Mutational analysis of a minibinder against phosphatase YniC

The binder covered a surface of the clostridial phosphatase YniC that ran from an aromatic patch, across polar loops, to a region rich in aspartate. It was a 63-residue minibinder whose first helix made most of the contacts, with the second helix alongside. All structures and outcomes here reflect computed predictions of the interface, not laboratory measurements.

Target sequence: MLDLSNCRCIIFDLDGTILDSTQVWAKVDMDFLGRRGIPVSKEYMQEIKTHTFESGSVYTKEKYNLPESTEEIMKEWYDAACKAYTDKVVLKPYAKTFIEQMHNNGLKIVSATSSDRALFEPCLRRNGIYGFFDAFTQTNEVPRGKKFPDVYMKAAGKAGCSVNECIVFEDVLSAAQGAKSGGFTVVAVYDEASADDWPDICRIADYNIRSYSELI

Starting binder: DRELELRMILAFTMWRLKQLERELSRAESKSGGDSEKIKELEEAIRYFEEYKNKLSKEIEKLE

Structure prediction before any mutation:
Amino acid sequence: MLDLSNCRCIIFDLDGTILDSTQVWAKVDMDFLGRRGIPVSKEYMQEIKTHTFESGSVYTKEKYNLPESTEEIMKEWYDAACKAYTDKVVLKPYAKTFIEQMHNNGLKIVSATSSDRALFEPCLRRNGIYGFFDAFTQTNEVPRGKKFPDVYMKAAGKAGCSVNECIVFEDVLSAAQGAKSGGFTVVAVYDEASADDWPDICRIADYNIRSYSELI
Amino acid sequence: DRELELRMILAFTMWRLKQLERELSRAESKSGGDSEKIKELEEAIRYFEEYKNKLSKEIEKLE
Repeated sequence: MLDLSNCRCIIFDLDGTILDSTQVWAKVDMDFLGRRGIPVSKEYMQEIKTHTFESGSVYTKEKYNLPESTEEIMKEWYDAACKAYTDKVVLKPYAKTFIEQMHNNGLKIVSATSSDRALFEPCLRRNGIYGFFDAFTQTNEVPRGKKFPDVYMKAAGKAGCSVNECIVFEDVLSAAQGAKSGGFTVVAVYDEASADDWPDICRIADYNIRSYSELI
Repeated sequence: DRELELRMILAFTMWRLKQLERELSRAESKSGGDSEKIKELEEAIRYFEEYKNKLSKEIEKLE
């Protein structure tokens, strides 16, 4: 049972933890090809994973001899991702109820996220939870990724809380390891994208849930 | 414009880093491990982290 007796702040990851969003960018690219009548191949999907946004646009343009500029391709991808977050991405089941309860209990609620503000803010507003957040920290605010504690420590700082007063919610093994290395209590949240890692995530985390209904 | 383009690239780069972390975790979790795959993923993560930091600094210059 999750022990909140010393907790003043919850630090949430967003994508895969609160947001049911882990497939958005893949779907954006599949829909992009689909609008052009281009079948999605395993070869393409495997190769595109190795690219930056810019080099992926070059690869896609050249592979399919597309008439658009690489800038136009990137813009179309980005606009589609923004629209998906704004209009379609939903919360994990019972996440809103849990967040409301934590807020009503006087806990500070902050984020440590790899998601960009242009994507997550409209999403959180549409889902009715933006106003519960006291602060947001994005991974571009720190030099190292979530394998290290940097982003979680910065998020705790924005809440005015020490590490011992914070609980981190995460869905990825390396992020759980990073938060643990900083001394944070970690709750693992199940996401299908990390299903293969779930046993290892549970071994690292202090607690684990498959649904926020377990915490209501 | 230039700032919007950089922000689009940054947003994807941060997302891609999360997917690379998942792939690395899967490769490390497998019994016997695929050491060459792990090395490749670690190199990719290092590259994308450096790229993220460069993009962030460039955006700051435009603000």

Initially, binder M8, I9, F12 and W15 covered the aromatic patch formed by target W25, F53 and Y78. Binder K18 paired with target D13 and D171, and binder R22 also paired with D171. Each variant was made from, and compared with, the best design so far, termed the incumbent. All mutations were in the binder.

With M14Y/Y51N/K52Q, the binder was predicted to bind far worse. M14 had rested against target S114, D116 and N140, while Y51 had hydrogen-bonded to target E54, and K52 to the target backbone at T139 and V142. The variant could not be placed reliably, leaving the cause unresolved.

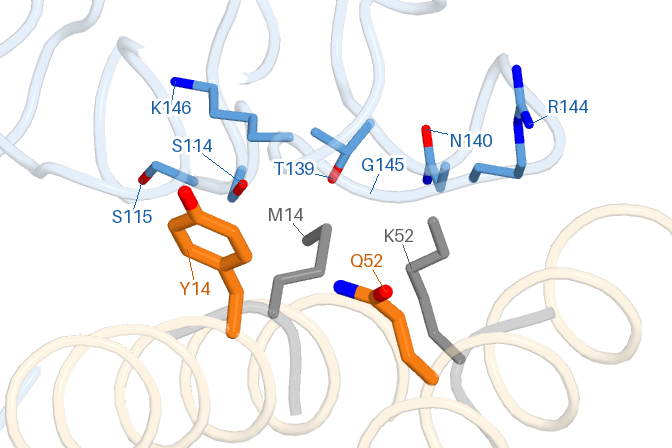
M14Y and K52Q near target S114, T139 and N140, with old side chains gray, new ones orange and target residues blue. These views use one predicted model apiece and draw its polar contacts as dashes; the description keeps to bonds found in a majority of the models.

Carrying F12Y/M14F, the binder was expected to attach far less firmly. F12 had sat against target W25, T52 and F53, and M14 against the target's S114 loop. Both mutations added bulk, but without a dependable model of the complex, crowding was only a conjecture.

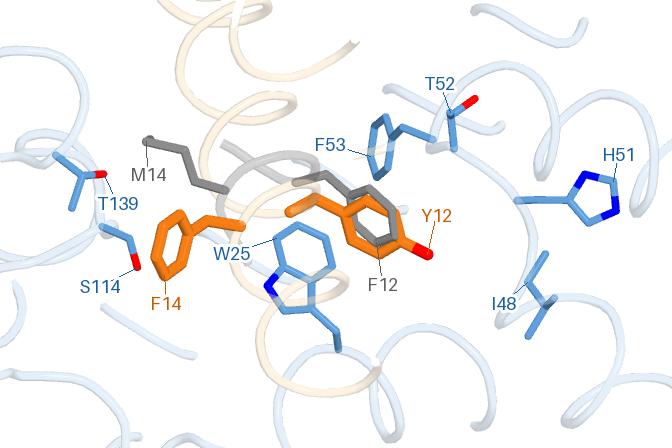
F12Y and M14F near target W25, T52, F53 and S114.

For F12Y/M14F/W15Y, predicted affinity was severely compromised. Binder Y12 and Y15 kept their predecessors' partners, while F14 exchanged target D116 for S115. That aspartate also lost binder A11 but formed a salt bridge with binder R7. These modest rearrangements did not explain so large a decline.

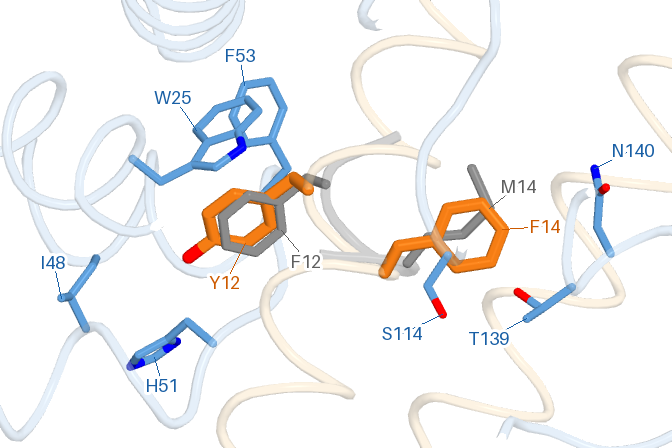
F12Y and M14F near target W25, F53, S114 and N140.

Once E21D/R26A was made, the binder was modelled to grip more tightly than the incumbent. On the first helix, the shorter D21 still touched target S174 but no longer hydrogen-bonded to it. Replacing R26 removed a bond to the target backbone at A193 and contact with target D196, leaving an alanine that grazed target D197. Lost contacts did not account for the gain, although long, flexible side chains may have cost more to immobilize than they returned. This variant became the incumbent.

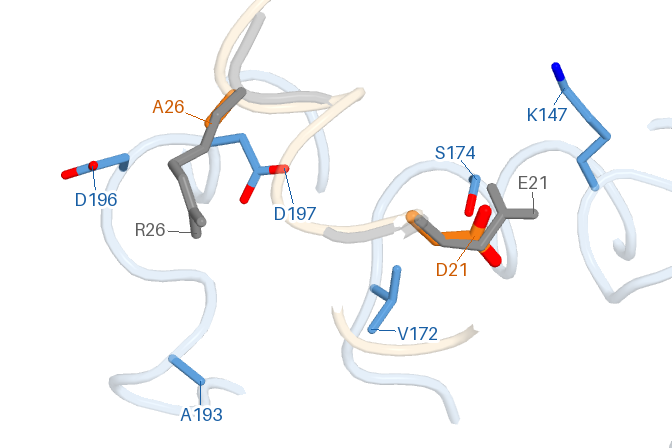
E21D and R26A near target S174, A193, D196 and D197.

Predicted affinity for the W15T/R22Y/F48N variant went down sharply, and no credible binding arrangement emerged. Small polar groups replaced the rings of W15, which had met target W25, and F48, which had met target H51 and T52. Tyrosine also lacked the charge that had linked R22 to target D171. Any of these losses could have contributed.

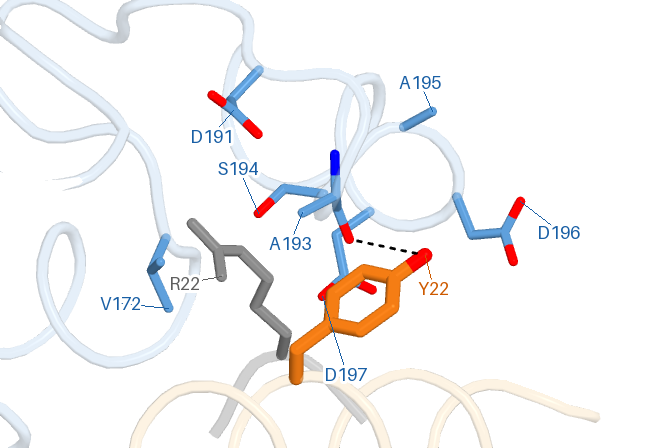
R22Y near target V172, D191, A193 and S194.

As for F12Y/R22H/K52S, the binder ended up with far worse predicted binding and an uncertain position. Histidine, shorter than arginine and mostly neutral, was unlikely to preserve the salt bridge to target D171. Serine probably could not reach the target backbone at T139 and V142 as K52 had. The effect of F12Y could not be separated.

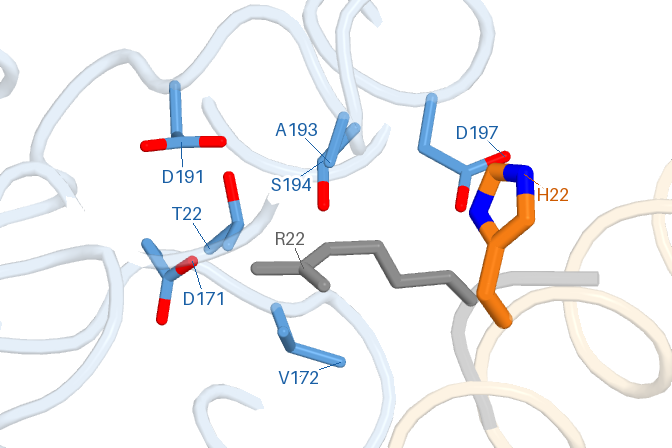
R22H near target D171, V172 and S194.

Carrying I9E/M14F/F48W, the binder was predicted to attach less firmly. I9 had lain against target F53 and E54; glutamate hydrogen-bonded to their backbone but brought its negative charge close to that of E54. Binder F14 added contacts with target S115 and Q138, and binder W48 stayed on target H51 and T52. Charge repulsion was a plausible, though unisolated, cause.

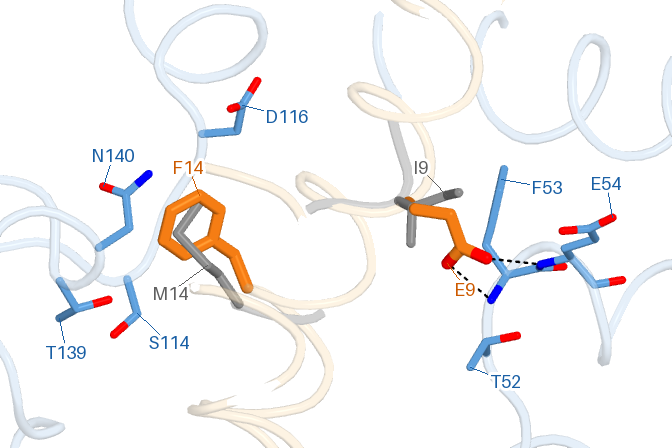
I9E and M14F near target F53, E54, S114 and D116.

Computed affinity for F12L/A26E/F48D was badly compromised. Binder L12 retained target W25 and F53 and reached M74 and Y78 as well. However, E26 put an acid beside target D196 where alanine had been neutral, and D48 lost the ring's contact with target H51. Repulsion and lost aromatic surface may have outweighed the added contacts.

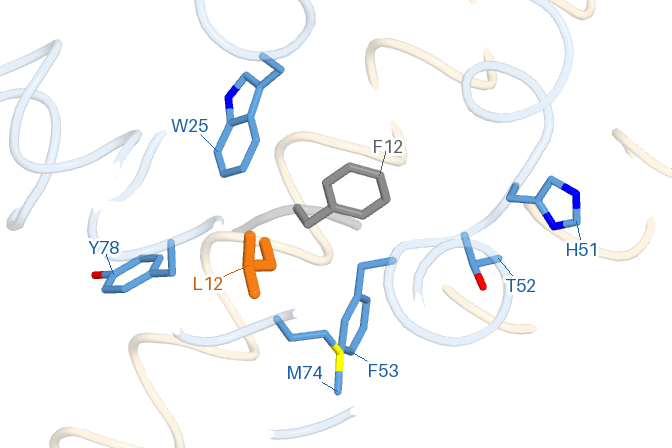
F12L near target W25, F53, M74 and Y78.

Once F12Y/M14F/S25G was made, the predicted grip was tighter than the incumbent's. Binder Y12 added target T52 to its contacts with W25 and F53. Binder F14 kept the methionine's partners, gained target S115 and hydrogen-bonded through its own backbone to target S114. G25 only brushed target L173, on which serine had rested. Because F12Y/M14F had fared badly in the starting design, its effect apparently depended on S25G, E21D/R26A or both. Smaller side chains farther along the helix may have let the rings settle. This variant became the incumbent.

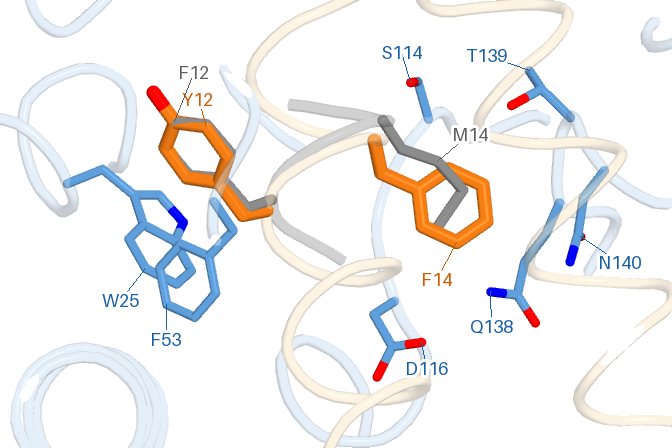
F12Y and M14F near target W25, F53, S114 and D116.

Predicted affinity for the R16W/R22S variant fell steeply. R16 had hydrogen-bonded to the target backbone at K49, and R22 had formed salt bridges with target D171 and D191 and a hydrogen bond with target S194. The variant had no well-defined placement, consistent with the loss of one or both anchors.

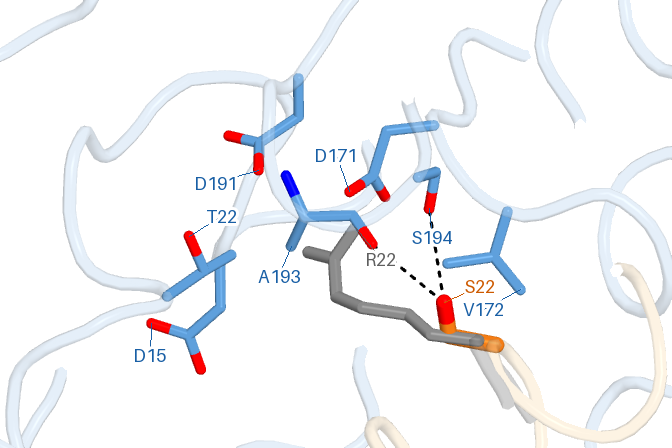
R22S near target D171, D191 and S194.

With E49R/N53E, modelled binding ended up far worse. The original second-helix residues had only skimmed target G145 and P143. Binder R49 bonded to the backbone of target P143 and lay against target R144, while binder E53 found no lasting partner. Elsewhere, binder F14 and K52 lost their hydrogen bonds to target S114 and T139, suggesting that changes at the rim had disturbed the wider fit.

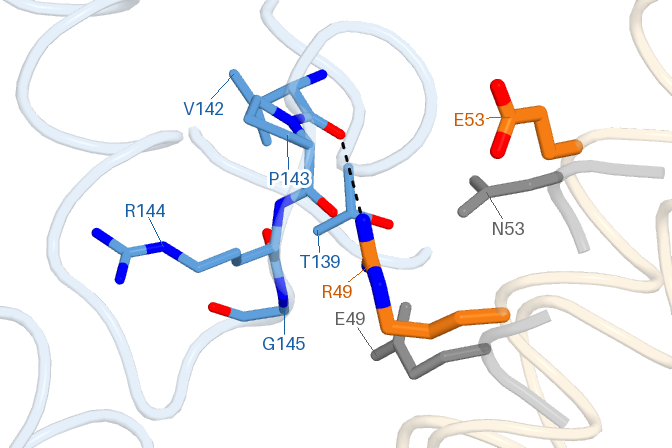
E49R and N53E near target P143, R144 and G145.

Carrying M8W/A11N, the binder was expected to hold far less firmly. M8 had nestled among target F53, M74, K75 and Y78; tryptophan kept only Y78 and moved to target A81, C82, Y85 and L119. Asparagine traded the alanine's contacts with target Y78 and D116 for contact with L119 and a hydrogen bond to target W25. The whole binder shifted, and its F14 lost the bond to target S114, suggesting that the original fit could not accommodate the larger pair.

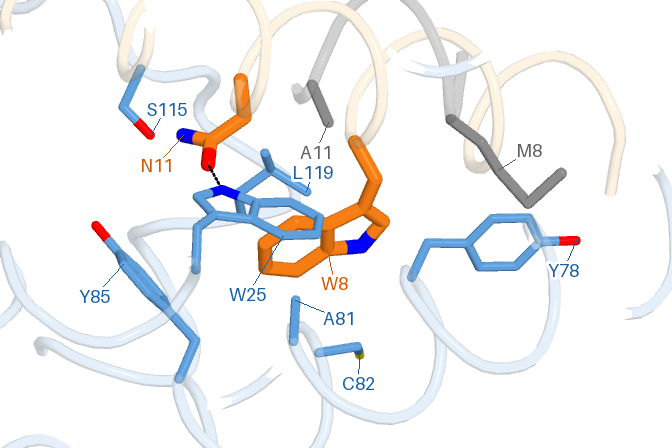
M8W and A11N near target W25, Y78, Y85 and L119.

For K18S/S56Q, predicted affinity was heavily compromised. K18 had engaged target D13, D171 and the backbone of D15, whereas the short, neutral serine made no stable contact. On the second helix, glutamine lost the hydrogen bond from S56 to target N140. Leaving the acidic cluster without its lysine was the likelier cause, although neither mutation was tested alone.

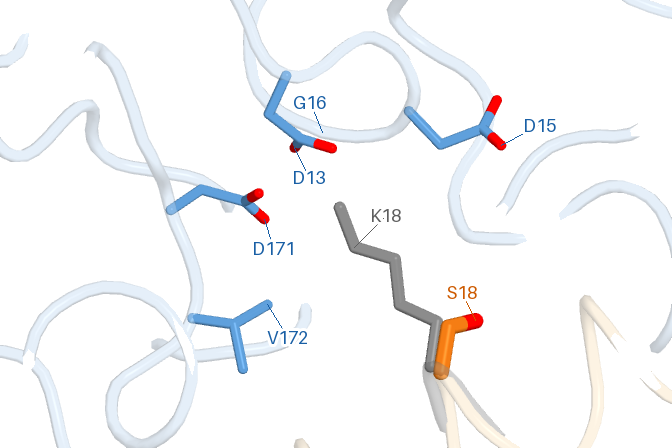
K18S near target D13, D15 and D171.

Once S29N/E49D was made, the binder was computed to grip more loosely than the incumbent. Binder N29 kept the serine's hydrogen bond to target D200 and added one to target D197. Binder D49, like the glutamate before it, scarcely reached target G145. The contacts offered no clear reason for the decline.

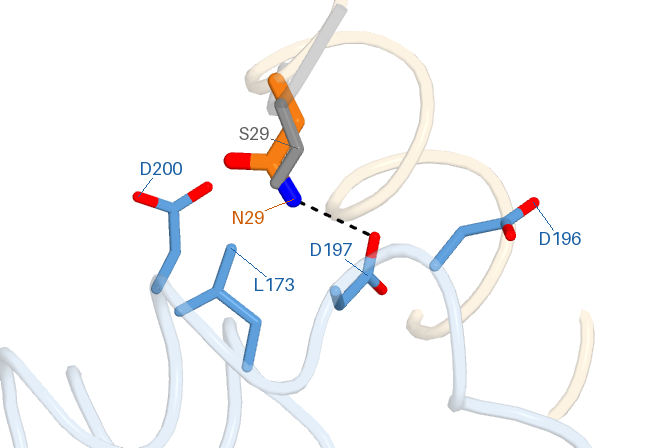
S29N near target D197 and D200.

Predicted affinity for the R22K/G25K variant dropped greatly, with no trustworthy model of the complex. Lysine preserved the charge of R22 but not the broad guanidinium group suited to spanning target D171, D191 and S194. G25K introduced a long side chain beside target L173 and D197. Altered bonding geometry, crowding or both may have been responsible.

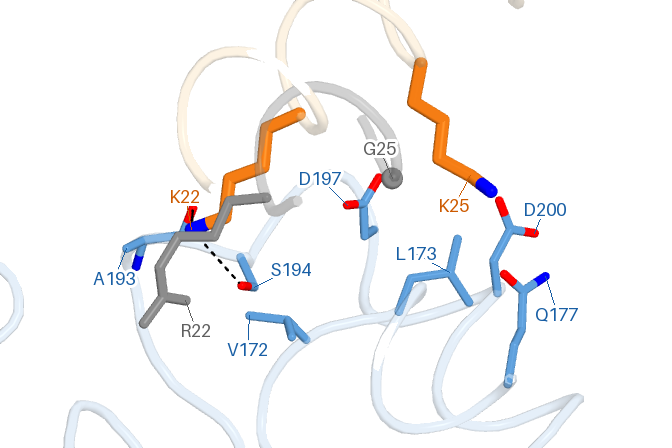
R22K and G25K near target L173, S194 and D197.

The best design overall was F12Y/M14F/E21D/S25G/R26A, which had a confidently modelled interface and was predicted to bind far better than the starting binder.

Final binder: DRELELRMILAYTFWRLKQLDRELGAAESKSGGDSEKIKELEEAIRYFEEYKNKLSKEIEKLE

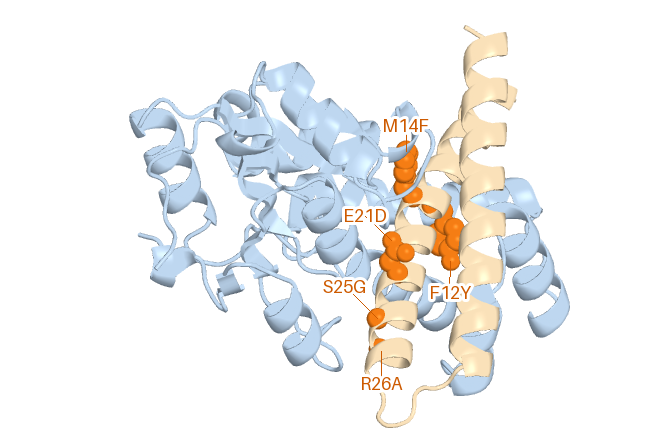
The final complex, with the target pale blue, the binder pale orange and side chains that differ from the start as orange spheres.

The predictions favored a first helix offering nonpolar and aromatic side chains (M8, I9, A11, Y12 and W15) to the target's aromatic patch, with F14 against the target's S114 loop. The Y12/F14 pair was favored only alongside small residues at binder positions 21, 25 and 26. The target's acidic region appeared to want lysine at binder position 18 and arginine at 22; every variant replacing either fared far worse, though each carried other mutations. Binder R16, S29, K52 and S56 supplied hydrogen bonds, and the rings of binder F48 and Y51 covered target T52. The predictions disfavored variants that placed acids beside target E54 or D196, enlarged binder positions 8 and 11 together, or altered the charges facing the target's P143 loop. Extra hydrogen bonds alone did not ensure better predicted binding.